Minibinder variants against an Immunity protein 35 domain-containing protein

The target is an Immunity protein 35 domain-containing protein from Actinomycetes, or possibly one domain of it.

Target sequence: MMSDFLMATSGESLELLEAIADEMVSQFSLARAEAVARINDHWRGQDLSSENEVILHEDEYYWALWIYYGGKVRDWNPGADRSAWVPRSTPSRDSGCWTIEVD

Starting binder sequence: PPPEFTFNLSELTEEEVLAILREAGARGKLEIRLEPPDPNDPDDDPKIRVTDGSGNSYVFVIEDDEDMRLFMRAYNAFMAEAKARQ

Co-folded model of the target and the binder:
């Protein structure tokens, strides 16, 4: 009942999803509600509870960029100039992805 | 050098990916590595490399988010089957 993520998770995958949200907040200056919505939009309908879950093979930096830019990350250098890159659209407020209330 | 097989996920169904994983898994434990695109090649896409116990590589090209989700569903189904045999 207390998870903000729409997907079934394990302890490990939940920790990763939380870290991805934190990274998105820090890296892209998003409200946490939006970061969580983008994560939900990306993985809704998936079961992330497996002990050998695929997402556990990468860190939160990788997934934050992947989710924000839709997998079109051509320069993974932390110092890369990404000002000309177009991120994925913010999920619609009607999508069901917004599990955290925005004030 | 061991064989390498390349698949475009946009051209496969979930069942086809699952069938590939079953065949590979018959040769031992699968190892998975996510590979970013080559930053110097504008046509390169990210990939998932699956290696079987014999060292064969099955490389799945990911063109968009739907491709990634397709692979994840097939992989999760494969792992559930493997767990059920224990």

All structures and effects on binding described here come from computation, not experiment.

Within the binder, the Pro37 to Trp mutation lowers predicted affinity for the target. In the parent, the best design so far, this loop proline rests against target Arg74. The variant cannot be placed reliably on the target, so contacts do not explain the loss. Pro37 stays.

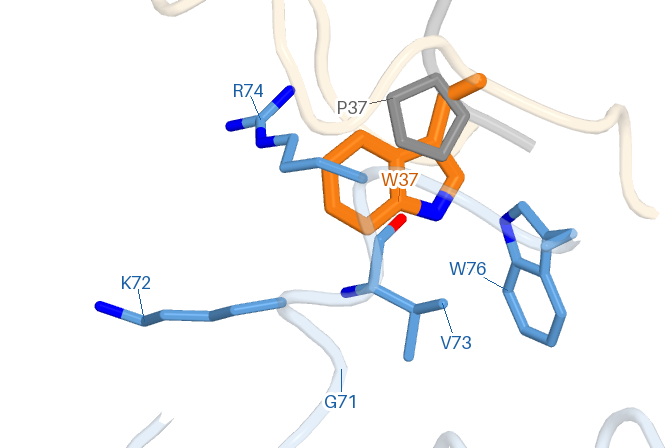
Pro37 to Trp, overlaid on the parent's pose near target Arg74 and Trp76, with the old side chain gray, the new one orange and target residues blue. Only one of the repeated predictions is pictured each time, with dashes for its possible hydrogen bonds; the discussion ignores those that don't recur across predictions.

With Arg69 to Asn, the binder is expected to bind less tightly. Arg69, in helix 2, hydrogen bonds to the backbone of target His42 and lies against target Gln46, though it sits near the like charge of target Arg88. The variant has no dependable binding model, leaving the cause uncertain, and is dropped.

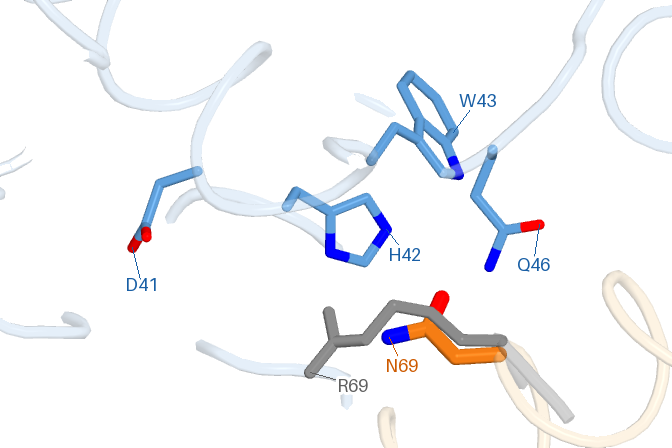
Arg69 to Asn, with target His42, Trp43 and Gln46.

Bottom line on Met79 to Gln: predicted binding is about the same. This helix 2 position trades packing against target Asn52 for a hydrogen bond to target Ser50, apparently an even exchange. The parent keeps methionine.

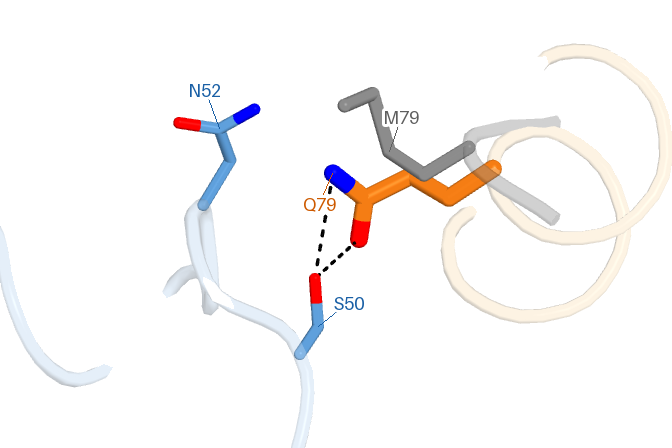
Met79 to Gln, beside target Ser50 and Asn52.

The predicted affinity conferred by Asn76 to Arg trails that of the parent. The helix 2 asparagine hydrogen bonds to the backbone of target Asp47. No trustworthy pose emerges to show what arginine does instead, and the parent is unchanged.

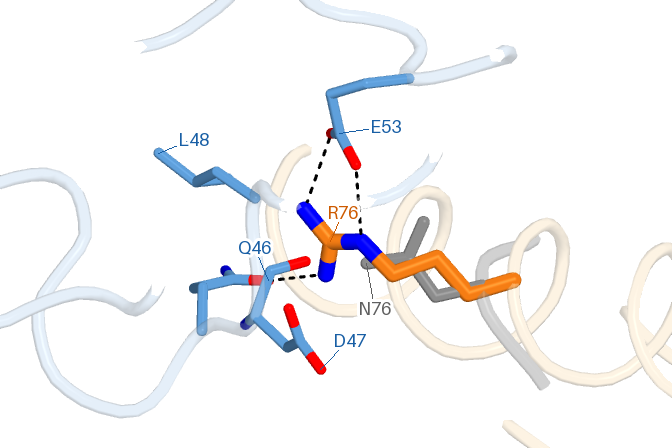
Asn76 to Arg, near target Gln46, Asp47 and Glu53.

The Asp44 to Tyr mutation greatly increases the binder's predicted affinity. The loop aspartate makes only a backbone hydrogen bond to target Arg74, whereas tyrosine packs against target Lys72 and Arg74. Their long side chains probably offer a good surface for an aromatic ring. Nearby, binder Asp43 gains a backbone hydrogen bond to target Lys72 and binder Pro46 meets target Gly71, while binder Pro42 and Met68 lose contact with target Arg74 and Trp63, respectively. This variant becomes the parent.

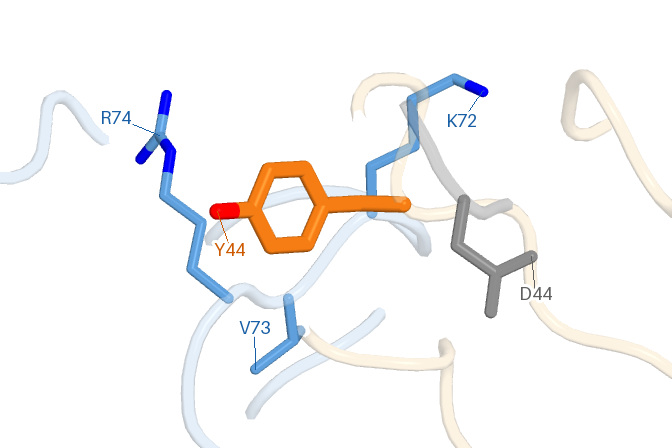
Asp44 to Tyr, with target Lys72, Val73 and Arg74.

With Ile32 to Leu, Met72 to Gln and Asn76 to Arg together, the binder is expected to bind more tightly. In strand 2, Leu32 packs against target His57, which isoleucine only grazes. In helix 2, Gln72 keeps methionine's contact with target Val54, gives up target Trp43 and hydrogen bonds to target Gln46. Arg76 replaces a hydrogen bond to target Glu53 with a salt bridge, and hydrogen bonds to the target's Gln46 and Asp47 backbone. Arg76 alone is unfavorable in the starting design, so its surroundings may matter, but no single mutation can be credited. All three carry forward.

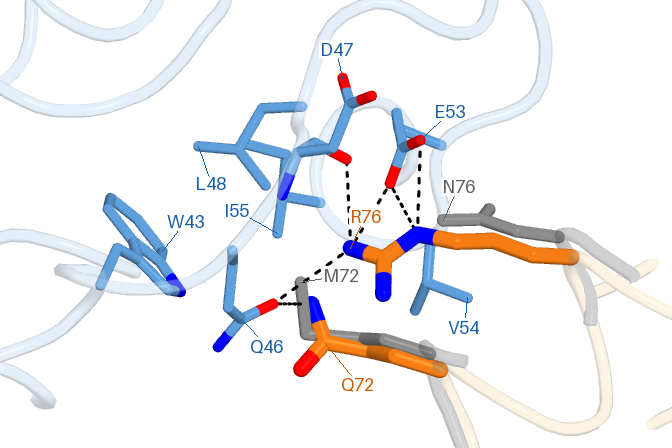
Met72 to Gln and Asn76 to Arg, among target Trp43, Gln46, Asp47, Glu53 and Val54.

Bottom line on Asp65 to Glu: much poorer predicted binding. Either acid at this helix 2 position hydrogen bonds to target Trp66 and forms a salt bridge with target Arg88. Elsewhere, binder Gln72 loses its bond to target Gln46, and binder Lys83 pairs with target Glu51. These changes hardly explain so large a drop. Asp65 stays.

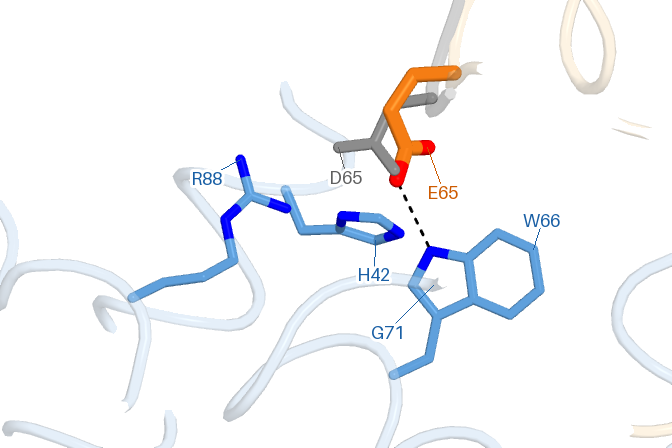
Asp65 to Glu, with target His42, Trp66 and Arg88.

The modelled affinity conferred by Pro36 to Arg exceeds that of the parent. The loop proline touches only target Trp76. Arginine keeps that contact, lies against target Tyr62 and forms salt bridges with target Glu58 and Asp59. A long, positive side chain plausibly suits this mix of rings and acids. Binder Arg76 also gains a salt bridge to target Asp47, although hydrogen bonds to target Gln46 and Lys72 disappear. Arg36 joins the parent.

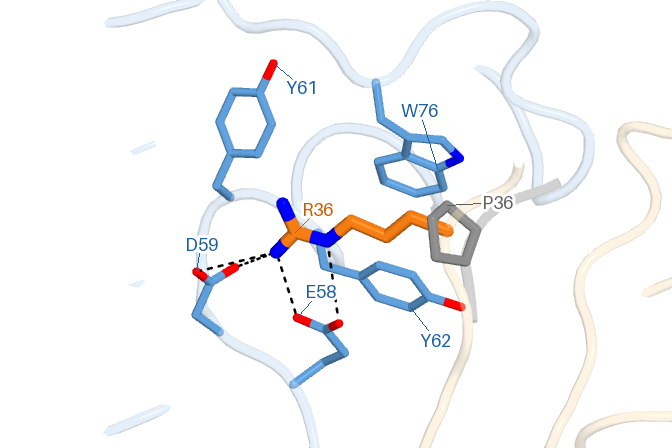
Pro36 to Arg, among target Glu58, Asp59, Tyr62 and Trp76.

Within the binder, combining Leu34 to Ile, Asp65 to Glu and Arg69 to Leu leaves predicted affinity about level. Ile34, in strand 2, adds target His57 to leucine's contacts with target Glu58, Tyr62 and Trp63. Glu65 retains the salt bridge to target Arg88 but hydrogen bonds to target His42 in place of Trp66. Leu69 packs against that histidine instead of bonding to its backbone. The other mutations may offset the cost of Glu65, but none is kept.

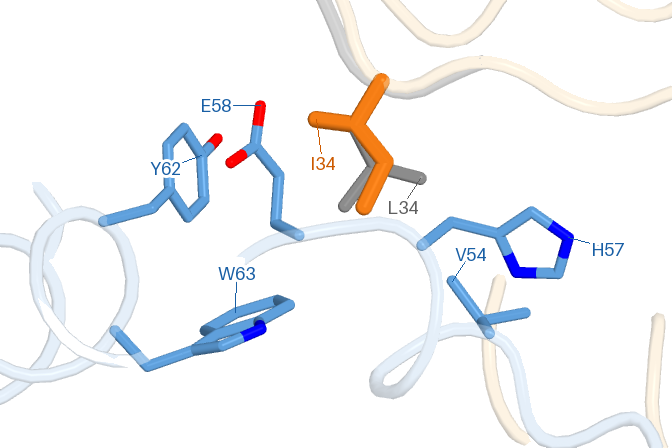
Leu34 to Ile, with target His57, Glu58, Tyr62 and Trp63.

With Asp65 to Glu alone in the current parent, the binder is expected to bind less tightly. The salt bridge to target Arg88 survives, but the hydrogen bond to target Trp66 goes, as do binder Tyr44's contact with target Lys72 and binder Arg76's with target Asp47. The extra methylene may fit poorly unless other residues change too. The variant is dropped.

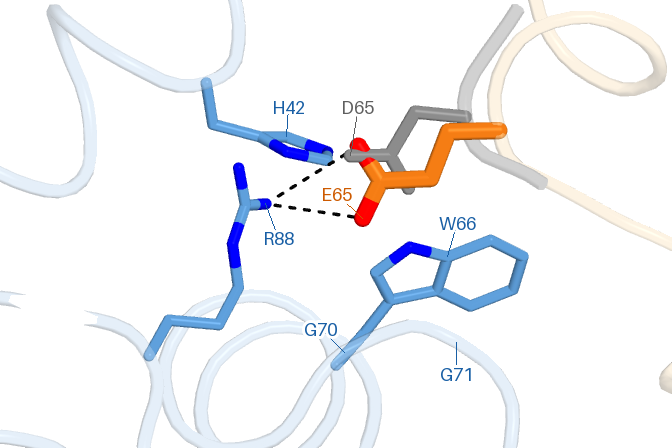
Asp65 to Glu, near target Trp66, Gly70 and Arg88.

Bottom line on Leu34 to Phe, Asp65 to Pro and Phe71 to Met: far weaker predicted binding. Phe34 extends its packing to target Val54 and His57, but Pro65 forfeits the bonds to target Trp66 and Arg88, and Met71 loses the ring's contact with target Val54. Binder Arg69 also releases the backbone of target His42. Losses along helix 2 probably outweigh any gain on the strand, and the parent stands.

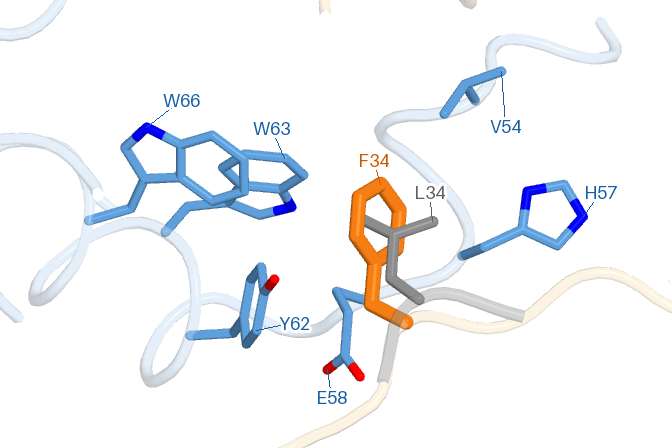
Leu34 to Phe, among target Val54, His57, Tyr62 and Trp63.

The computed affinity conferred by Arg69 to Leu roughly equals that of the parent. Packing against target Gln46 replaces the hydrogen bond to the backbone of target His42, so that bond seems dispensable. Given the earlier loss with asparagine, some nonpolar bulk may matter more here than charge. Arg69 is retained.

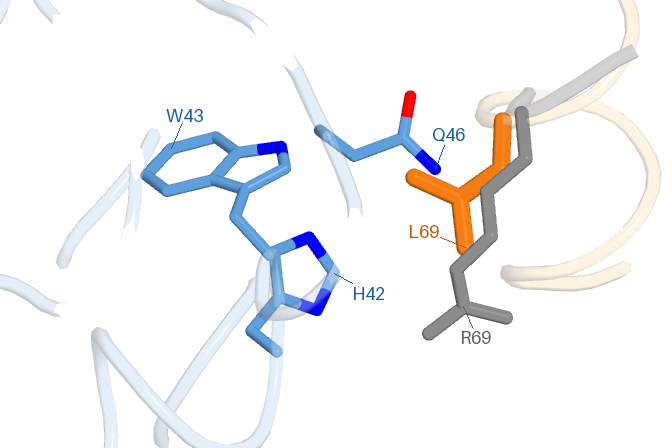
Arg69 to Leu, beside target His42, Trp43 and Gln46.

Together, Leu32 to His, Arg36 to Trp and Tyr44 to Val sharply decrease predicted affinity. His32 touches target Val54 and makes a backbone hydrogen bond to target His57. Trp36 packs among the target's aromatic residues and hydrogen bonds to target Glu58, but cannot form arginine's salt bridges. Val44 makes no lasting contact with the target. The loop losses are likely causes, though their shares cannot be separated. The variant is set aside.

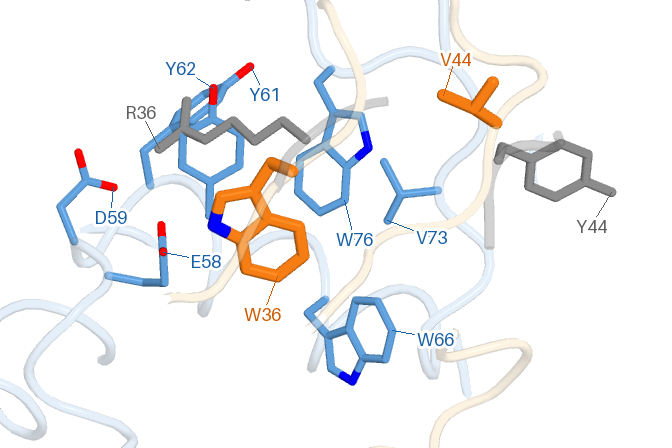
Arg36 to Trp and Tyr44 to Val, with target Glu58, Asp59, Tyr62, Val73 and Trp76.

With Leu32 to Glu, Arg36 to Phe and Pro46 to Ala, the binder is expected to bind much less tightly. Its pose shifts, and position 32 moves from target His57 to Val54. Phe36 packs widely across the target's aromatic patch but lacks the salt bridges, while Ala46, in the loop, keeps target Trp66 and loses target Gly71. Added aromatic contact apparently does not make up for these losses. The parent is kept.

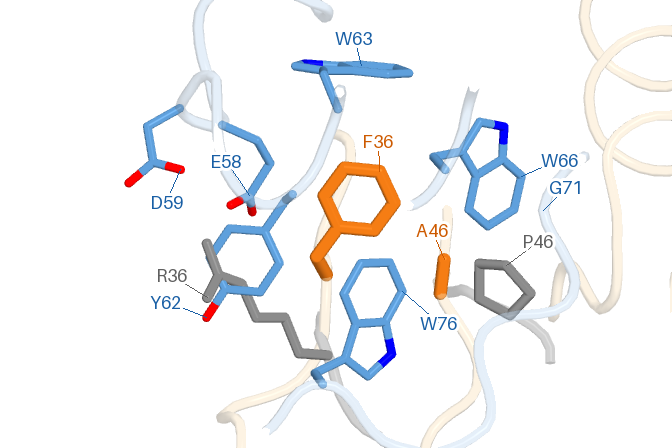
Arg36 to Phe and Pro46 to Ala, near target Glu58, Tyr62, Trp66, Gly71 and Trp76.

Bottom line on Asp65 to Ala, Gln72 to Met and Arg76 to Asn: a large fall in predicted binding. Ala65 only brushes the target and cannot reproduce aspartate's polar bonds. The restored Met72 packs against target Trp43, Val54 and Ile55, while Asn76 exchanges salt bridges with target Asp47 and Glu53 for a hydrogen bond to that aspartate's backbone. Lost charge pairing is a plausible cause. None of these carries forward.

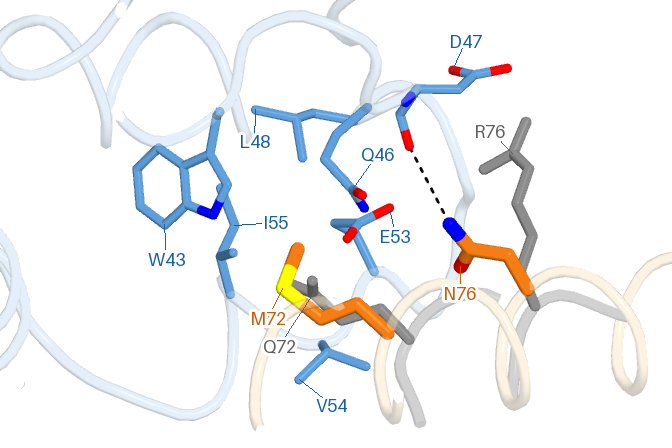
Gln72 to Met and Arg76 to Asn, with target Trp43, Asp47, Glu53, Val54 and Ile55.

The predicted affinity conferred by Tyr44 to Asp falls far below that of the parent. Packing against target Lys72 and Arg74 gives way to a backbone hydrogen bond to the latter, and binder Pro46 leaves target Gly71. This single reversion supports a major role for the tyrosine, which stays.

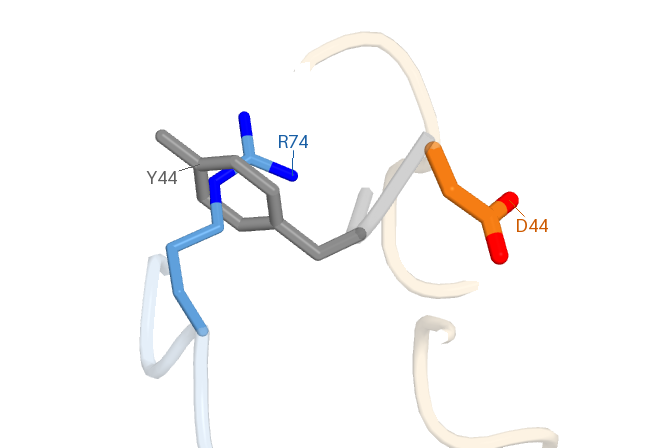
Tyr44 to Asp beside target Arg74, with the parent overlaid on the variant's pose.

The best design overall carries Ile32 to Leu, Pro36 to Arg, Asp44 to Tyr, Met72 to Gln and Asn76 to Arg. It is predicted to bind far better than the starting binder, with a confidently modelled interface.

Final binder sequence: PPPEFTFNLSELTEEEVLAILREAGARGKLELRLERPDPNDPDYDPKIRVTDGSGNSYVFVIEDDEDMRLFQRAYRAFMAEAKARQ

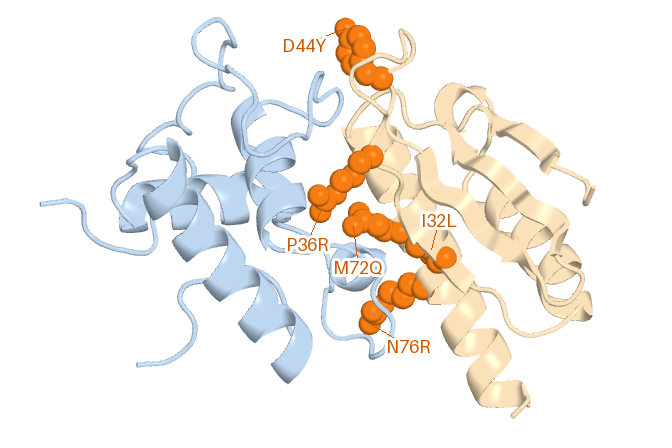
The whole final complex, with the target pale blue, the binder pale orange and side chains that differ from the start as orange spheres.

The predictions most clearly favor a binder with tyrosine at 44, against target Lys72 and Arg74; arginine at 36, pairing with target Glu58 and Asp59; and the short acid aspartate at 65, bonding to target Trp66 and Arg88. Binder Leu32, Gln72 and Arg76 are favored as a group, with the arginine facing target Asp47 and Glu53. Nonpolar binder residues fill out the modelled interface: Leu34 against target Tyr62 and Trp63, Pro46, Ile62 and Met68 against target Trp66, and Phe71 against target Val54.

The binder tolerates leucine at 69 and glutamine at 79 without predicted gain. The predictions disfavor tryptophan at 37, asparagine at 69, aspartate at 44, and either glutamate at 65 or arginine at 76 introduced alone. They also disfavor the combinations that give up salt bridges at binder position 36 or 65, even where these add hydrophobic packing.